# Shaping a minibinder against a Ralstonia inclusion body protein

The surface covered by this 75-residue helical minibinder was a stretch of beta strands and neighboring loops on an inclusion body protein from Ralstonia, where hydrophobic side chains lay among charged ones. All structures and binding effects here were computed, and none was tested experimentally.

Target sequence: MSASEPSSHHGASAPVVDVLLVFDTSMLLARHPDASLRAEAPTLTDADGCYLLAPAVDELTARNDGRLRIVAPVGAHVRLRSSTLAMRAEHLAVVSGFHPADEDVLSDARLVIKDDVELTVPPSSENGAFVRRPAIDYYWQSRVRAHGTVDAQLDAILTDRAGETIGCFRWSIVVDVTAP

Starting binder: MYRRYLDFLRKNIRGNIYSPEMVFIPLFVLQYKKANGEKIMESQIENIIEDISLVKDLMSEEEKEEAYEIVESLR

In silico complex, binder last:
């Protein structure tokens, strides 16, 4: 009975933890009127303007103190998604990178783009049909390599409605990954 | 709010879905900001009031009461 060889490292069914980053874009732009427009030289900011929402044991936590707490087994995938407080899409916040300082706890993140997704749009009139449209979904995915604490760099590009860059920002965050 | 967060993630939050989560996630974050003494811009409150109107037909009476109660607490 030596057939117990499957490694959790290769499981396609590895657990997924979704983390939502909510950017207060209006506040960021107000506090940084001279924010960098160059993604390679972002404006460094403290924990301001980014709210890290992650599931915890029995509750959702929102933090702006630069700490992200994740409860996940080793081998889980962590997916970083973004949203803003600019609900009419006045601004978009596009995560451009998530870089742990080392890969002992979390692997370097890779961008995953799903361009075969369809949105369901509600009808414009009460007797209209729902419309399906092509859409793009994306997230940055890292993998839990061990439990522990790691420093990480979070980069985001803020755009206006037309997709023109209006600010590039970098946060220093601390990620704590603990066992379930 | 935890259940609304999970429901929103299951619906793929990047998919421009008109749903009550469109307002409740920002309301949750603004409530957190207020509780921690952070400044909230008046335009953010005004925008959320308008956004509640956009999705109110998708909300129960209890959800509408909850949303407006949070808005009042932000003022």

Each mutant was built on the current lead, initially the starting binder. Mutated positions always belong to the binder, and the residues they touched belong to the target. Since mutations came in groups, explanations for individual ones are inferences.

## The binder's loops and the target's Y51

The first mutant changed M to Y at position 1 and R to L at position 14, loop sites without steady target contacts. Its interaction was predicted to keep about the strength of the current lead. The pose shifted, but Y1 stayed free and L14 only grazed the target's D137. Neither mutation was kept.

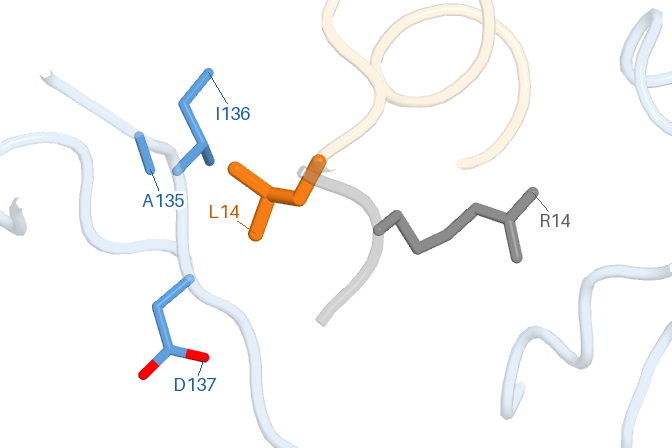
R to L at position 14 near the target's A135, I136 and D137, with the old side chain gray, the new one orange and target residues blue. Dashes in these pictures mark polar contacts in a single prediction; the discussion ignores those that don't recur across predictions.

Next came M to Q at position 1, Y to L at 32 and E to L at 38. While M1 was free, Y32 packed on the target's Y51, A62 and R63 and hydrogen-bonded to the A62 backbone, and E38 hydrogen-bonded to Y51 and N64. With these in place, the binder was predicted to badly underperform the current lead. No reliable pose emerged, plausibly because leucine side chains cannot supply those hydrogen bonds.

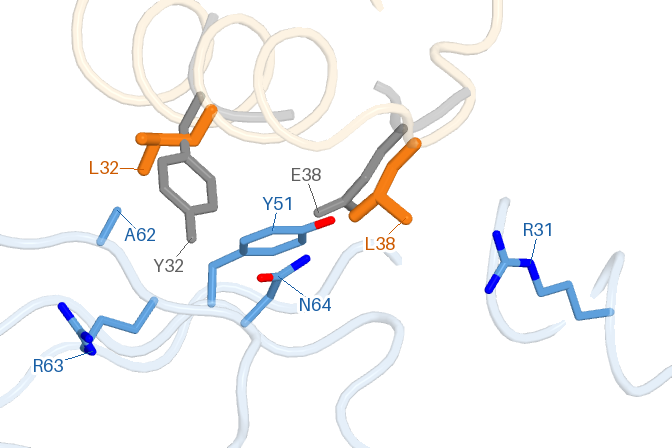
Y to L at position 32 and E to L at 38, overlaid near the target's Y51, A62, R63 and N64.

Another mutant combined G to D at position 15, E to Q at 38 and I to T at 48. G15 had no steady partner, E38 held Y51 and N64, and I48 brushed M87. It showed sharply reduced predicted binding, with no dependable pose. Glutamine can still hydrogen-bond, so the charge at 38 may have mattered, as may glycine's flexibility at 15.

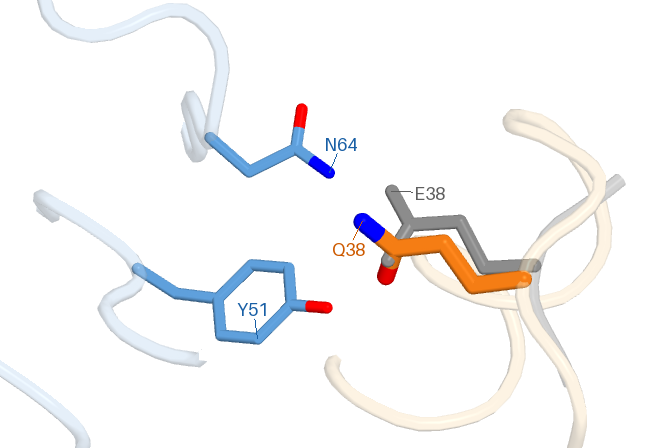
E to Q at position 38, overlaid near the target's Y51 and N64.

## The helices around the target's L85 and M87

L to N at position 6 altered a helix 1 residue without steady contacts, while Q to H at 44 replaced a helix 3 residue hydrogen-bonded to the target's D24. The modeled interaction was strengthened, and this became the current lead. In a shifted pose, N6 packed on P55, H44 on L85 and M87, and the binder's Y2 on D58. Histidine's flat ring may have suited that hydrophobic patch.

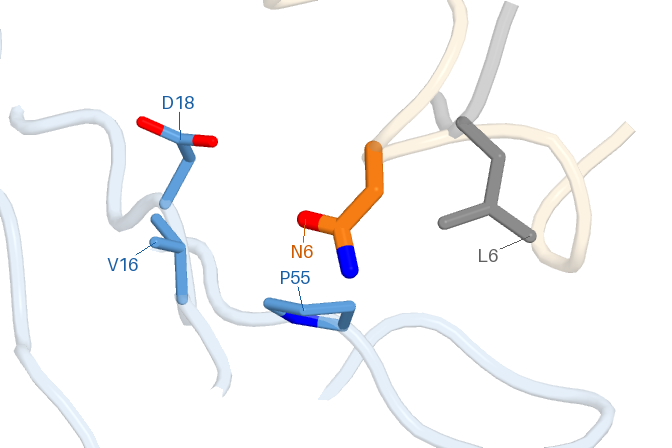
L to N at position 6 near the target's V16, D18 and P55.

L to E at position 9, H to N at 44 and L to Y at 58 replaced residues packing on L20, the L85/M87 pair and F130, respectively. The interaction was predicted to lose much of its strength, and the pose became uncertain. Putting a charge beside the target's L20 was one likely cost.

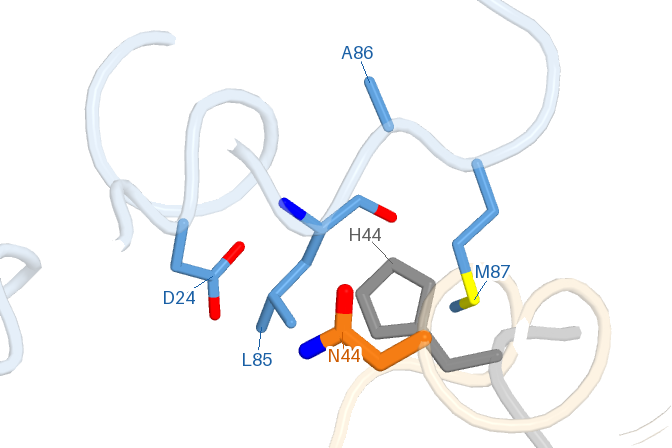
H to N at position 44, overlaid near the target's D24, L85, A86 and M87.

N to L at position 36, a free helix 2 site, came with N to R at 47. N47 had packed on M87 and R88, with a backbone hydrogen bond to R88. The binder appeared in the model to fall far behind the current lead, without a convincing pose. The new arginine may have repelled the target's R88.

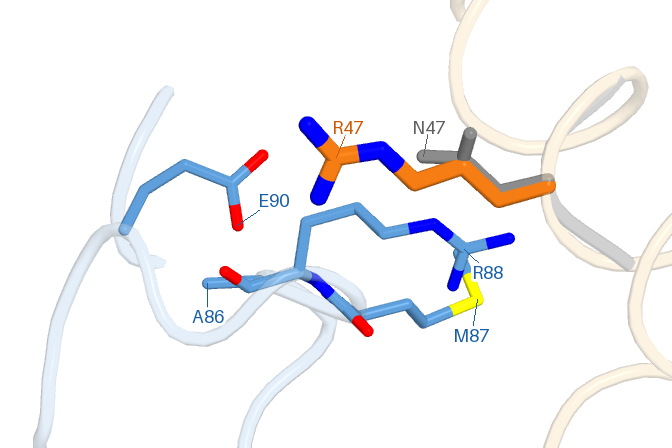
N to R at position 47, overlaid near the target's A86, M87, R88 and E90.

Within helix 2, P to D at position 26 was paired with L to I at 30. P26 had rested on M87, and L30 had skimmed L85. This mutant showed far weaker predicted binding and could not be placed reliably. Burying aspartate against a hydrophobic patch would probably have been expensive.

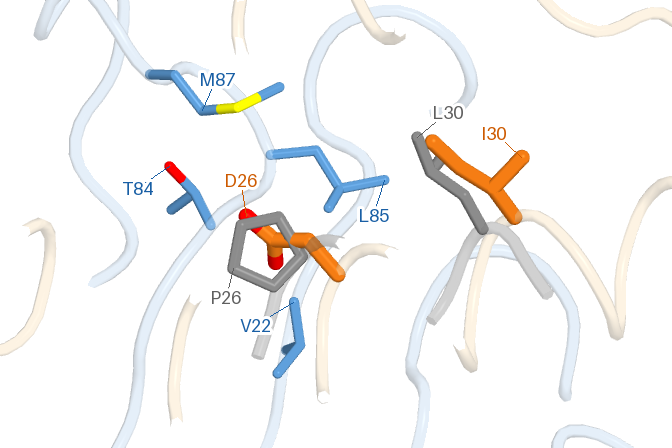
P to D at position 26 and L to I at 30, overlaid near the target's V22, T84, L85 and M87.

## The target's acidic loops and central strands

Y to K at position 2 and F to L at 28 replaced rings that packed on D58/E59 and L60, respectively. The predicted interaction was strengthened, giving a new current lead. K2 only grazed D58 and L28 only grazed L60, while the binder's Y18 and M22 gained M87, and P26 moved from M87 to L85. Some packing by E38 and H44 was lost. Lysine may have complemented the acidic loop, though no salt bridge appeared.

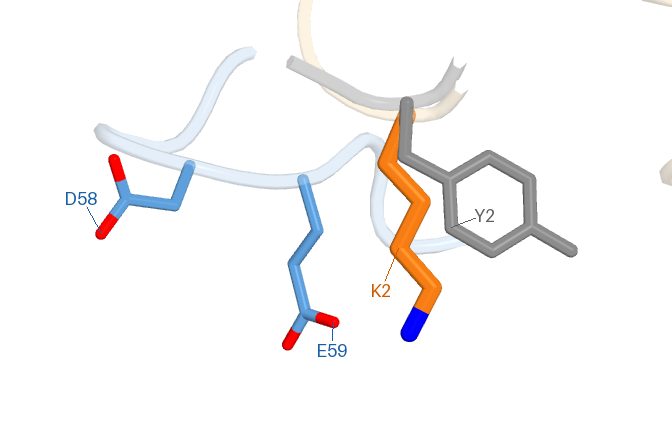
Y to K at position 2 beside the target's D58 and E59, with the old binder overlaid.

K to N at position 2 came with K to F at 33. K2 lightly touched D58, whereas K33 formed a salt bridge with D24 and both packed on and hydrogen-bonded to Y51. The interaction lost a great deal of predicted strength and had no trustworthy pose. Phenylalanine could reproduce neither of K33's polar bonds, a likely cause.

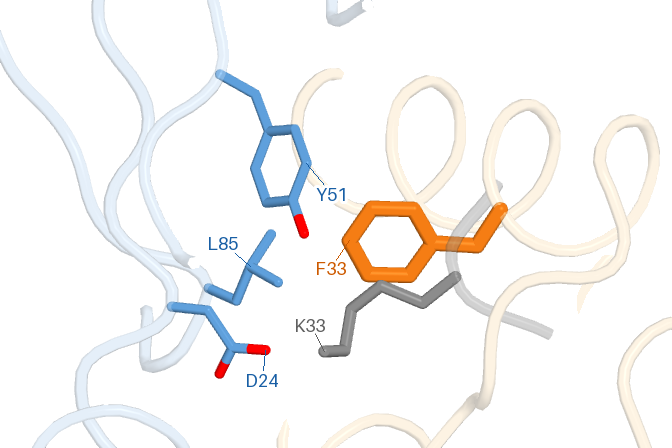
K to F at position 33 near the target's D24, Y51 and L85.

The next mutant carried I to V at position 17, I to M at 25 and V to T at 55. I17 was free, I25 packed on L20, and V55 on M87. The binder was predicted to trail the current lead by a wide margin, with its placement unresolved. Position 25 may have needed isoleucine's shape, and threonine brought a hydroxyl to a nonpolar contact.

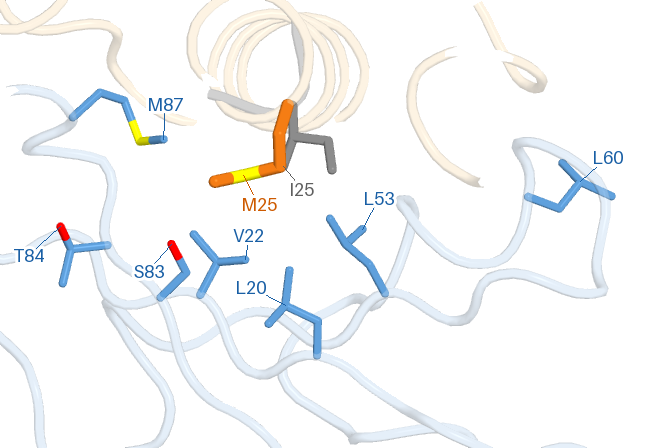
I to M at position 25 among the target's L20, V22, L53 and L60.

R to P at position 14 removed a charge near the target's like-charged R79, and Y to M at 32 removed a ring from Y51 and A62. The mutant showed reduced predicted binding. The pose shifted, P14 had no steady contact, and M32 retained only A62. The binder's I13 also lost its backbone hydrogen bond to R81. Lost aromatic packing may have outweighed any relief of repulsion.

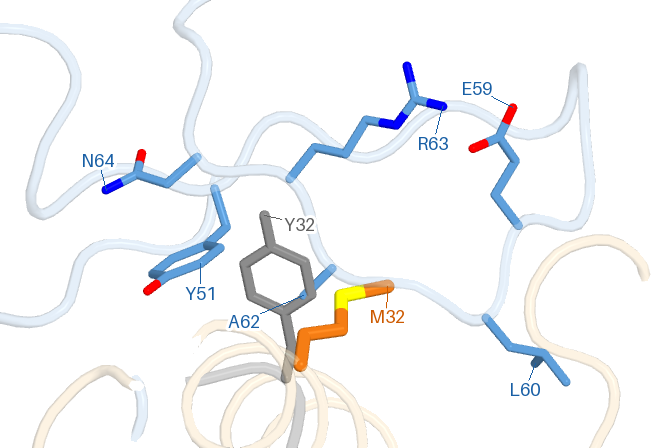
Y to M at position 32 near the target's Y51, A62, R63 and N64.

R to P at position 14 recurred with I to A at 25 and R to L at 75. R14 lay near R79, I25 packed on L20, and R75 was free. The computed interaction was weakened. In a shifted pose, P14 grazed R81, D137 and Y138, A25 scarcely reached L20, V22 and L53, and L75 stayed free. The I13 bond vanished again, suggesting that proline disturbed the binder's loop, and its M41 left S26 and M27.

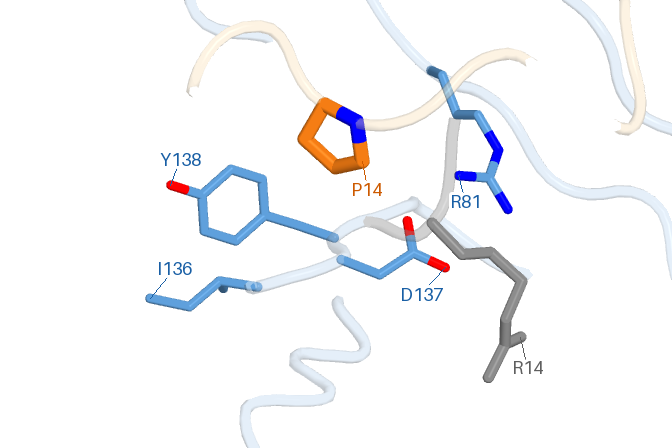
R to P at position 14 near the target's R81, D137 and Y138, with the old binder overlaid.

## The hydrophobic center and its borders

M to F at position 22 and N to D at 47 changed residues packing on M87 and A86, respectively. The interaction was predicted to lose strength against the current lead. The pose shifted, and D47 gained a salt bridge with R88 but sat near the target's negative E90. F22 made no steady contact, and the binder's Y18 lost M87. The new salt bridge apparently could not offset these costs.

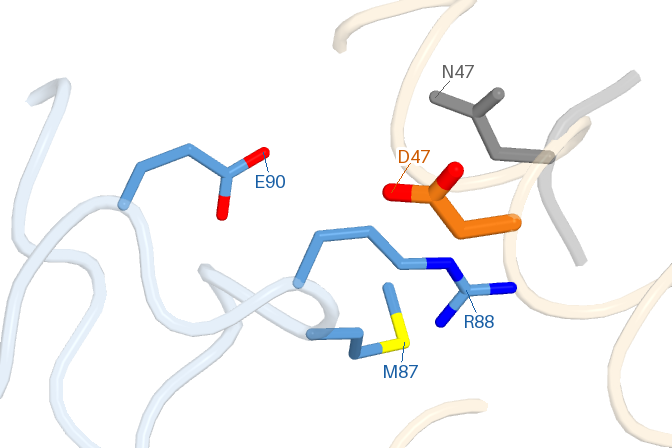
N to D at position 47 near the target's M87, R88 and E90, with the old binder overlaid.

I to F at position 25 and V to I at 29 enlarged residues that packed on L20 and on V22, Y51 and L85, respectively. With both in place, the binder appeared far weaker in the model and lacked a credible pose. The center of the interface probably had little spare room.

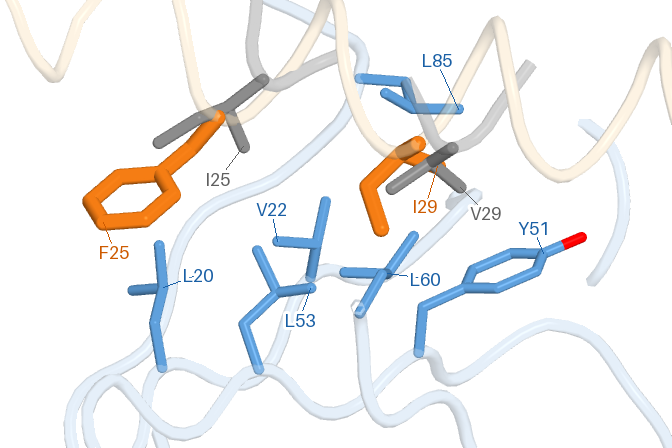
I to F at position 25 and V to I at 29 among the target's L20, V22, Y51 and L85.

R to K at position 3, N to D at 6 and P to L at 26 came together. R3 was free, N6 brushed P55 and A56, and P26 packed on L85. The mutant showed improved predicted binding and became the current lead. K3 stayed free, D6 packed on P55 and hydrogen-bonded to the A56 backbone, and L26 covered both L85 and A86. The binder's R14 gained V117 and D137, although I13 lost its R81 bond and I25 its L20 packing. Leucine plausibly suited both the helix and this nonpolar patch.

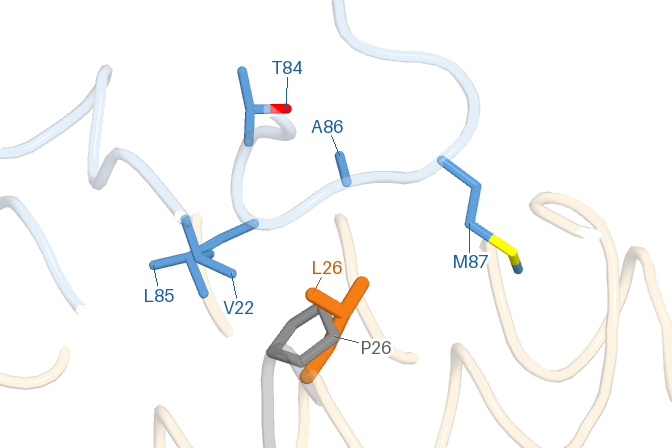
P to L at position 26 near the target's L85, A86 and M87.

## The rim of the interface

M to I at position 1, R to W at 14 and M to T at 22 followed. M1 had grazed E59, R14 packed on V117 and D137, and M22 on L20 and M87. The predicted interaction was weakened. I1 was free, W14 packed on R81 instead, and T22 kept only M87. Despite packing gains elsewhere, methionine's reach and an arginine near acidic D137 may have been missed.

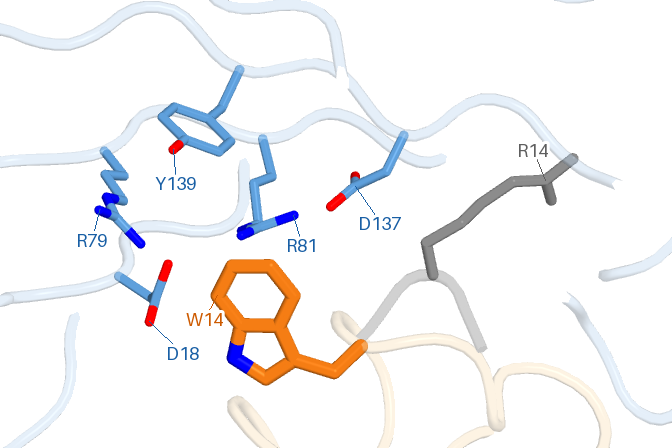
R to W at position 14 near the target's R79, R81 and D137.

D to N at position 6 joined N to G at 12 and M to F at 41. D6 had engaged P55 and the A56 backbone, N12 brushed V117 and E118, and M41 packed on S26 and M27. The interaction gained predicted strength, and all three were kept. N6 now only grazed P55, and G12 grazed R81 and D137, but F41 extended its packing to A30. The binder's L9 traded P55 for L20 and a backbone hydrogen bond to R81, while R10 bonded to the V16 backbone. A broader side chain at 41 and a more flexible loop could both have helped.

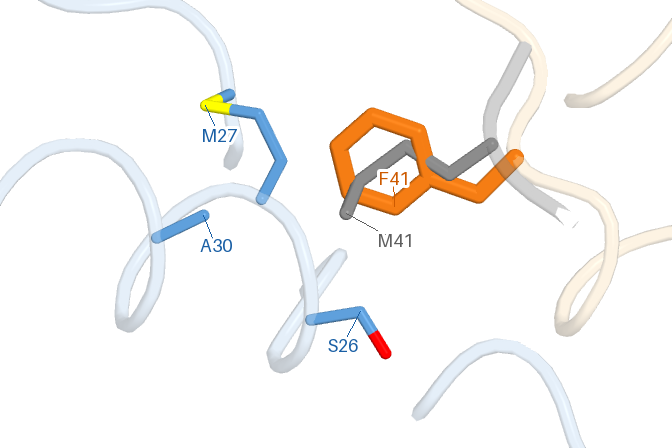
M to F at position 41 against the target's S26, M27 and A30.

## What the target asks of a binder

That last mutant was the best overall, with a confidently modeled interface and far better predicted binding than the start. It differed by K2, K3, N6, G12, L26, L28, F41 and H44.

Final binder: MKKRYNDFLRKGIRGNIYSPEMVFILLLVLQYKKANGEKIFESHIENIIEDISLVKDLMSEEEKEEAYEIVESLR

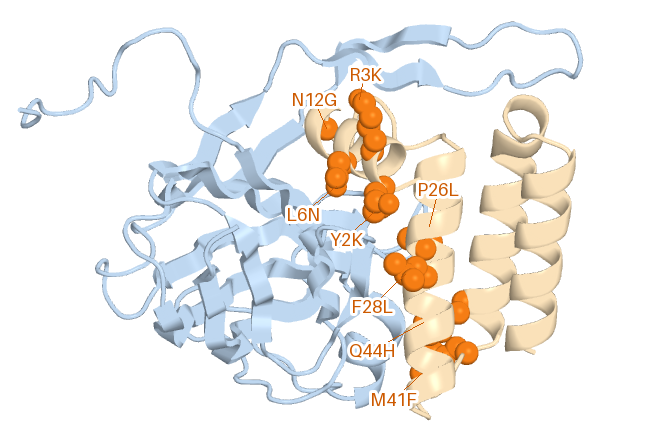
The final complex, with the target pale blue, the binder pale orange and side chains differing from the start as orange spheres.

The predictions favored a snug hydrophobic center, with the binder's L9, M22, I25, L26 and V29 covering the target's L20, V22 and L85 to M87. Around the target's Y51, they favored an aromatic Y32, a positive K33 paired with D24, and a hydrogen-bonding E38. At the edges, they favored K2 near the acidic loop, F41 on the target's helix, H44 near D24 and a neutral N47, with the binder's E50 pairing with R88.

They disfavored mutants that put charges into the hydrophobic center, reshaped position 25, placed proline at 14, charged position 47 or replaced residues 32, 33 or 38. Those preferences all came from combined mutations, so each remains tentative on its own.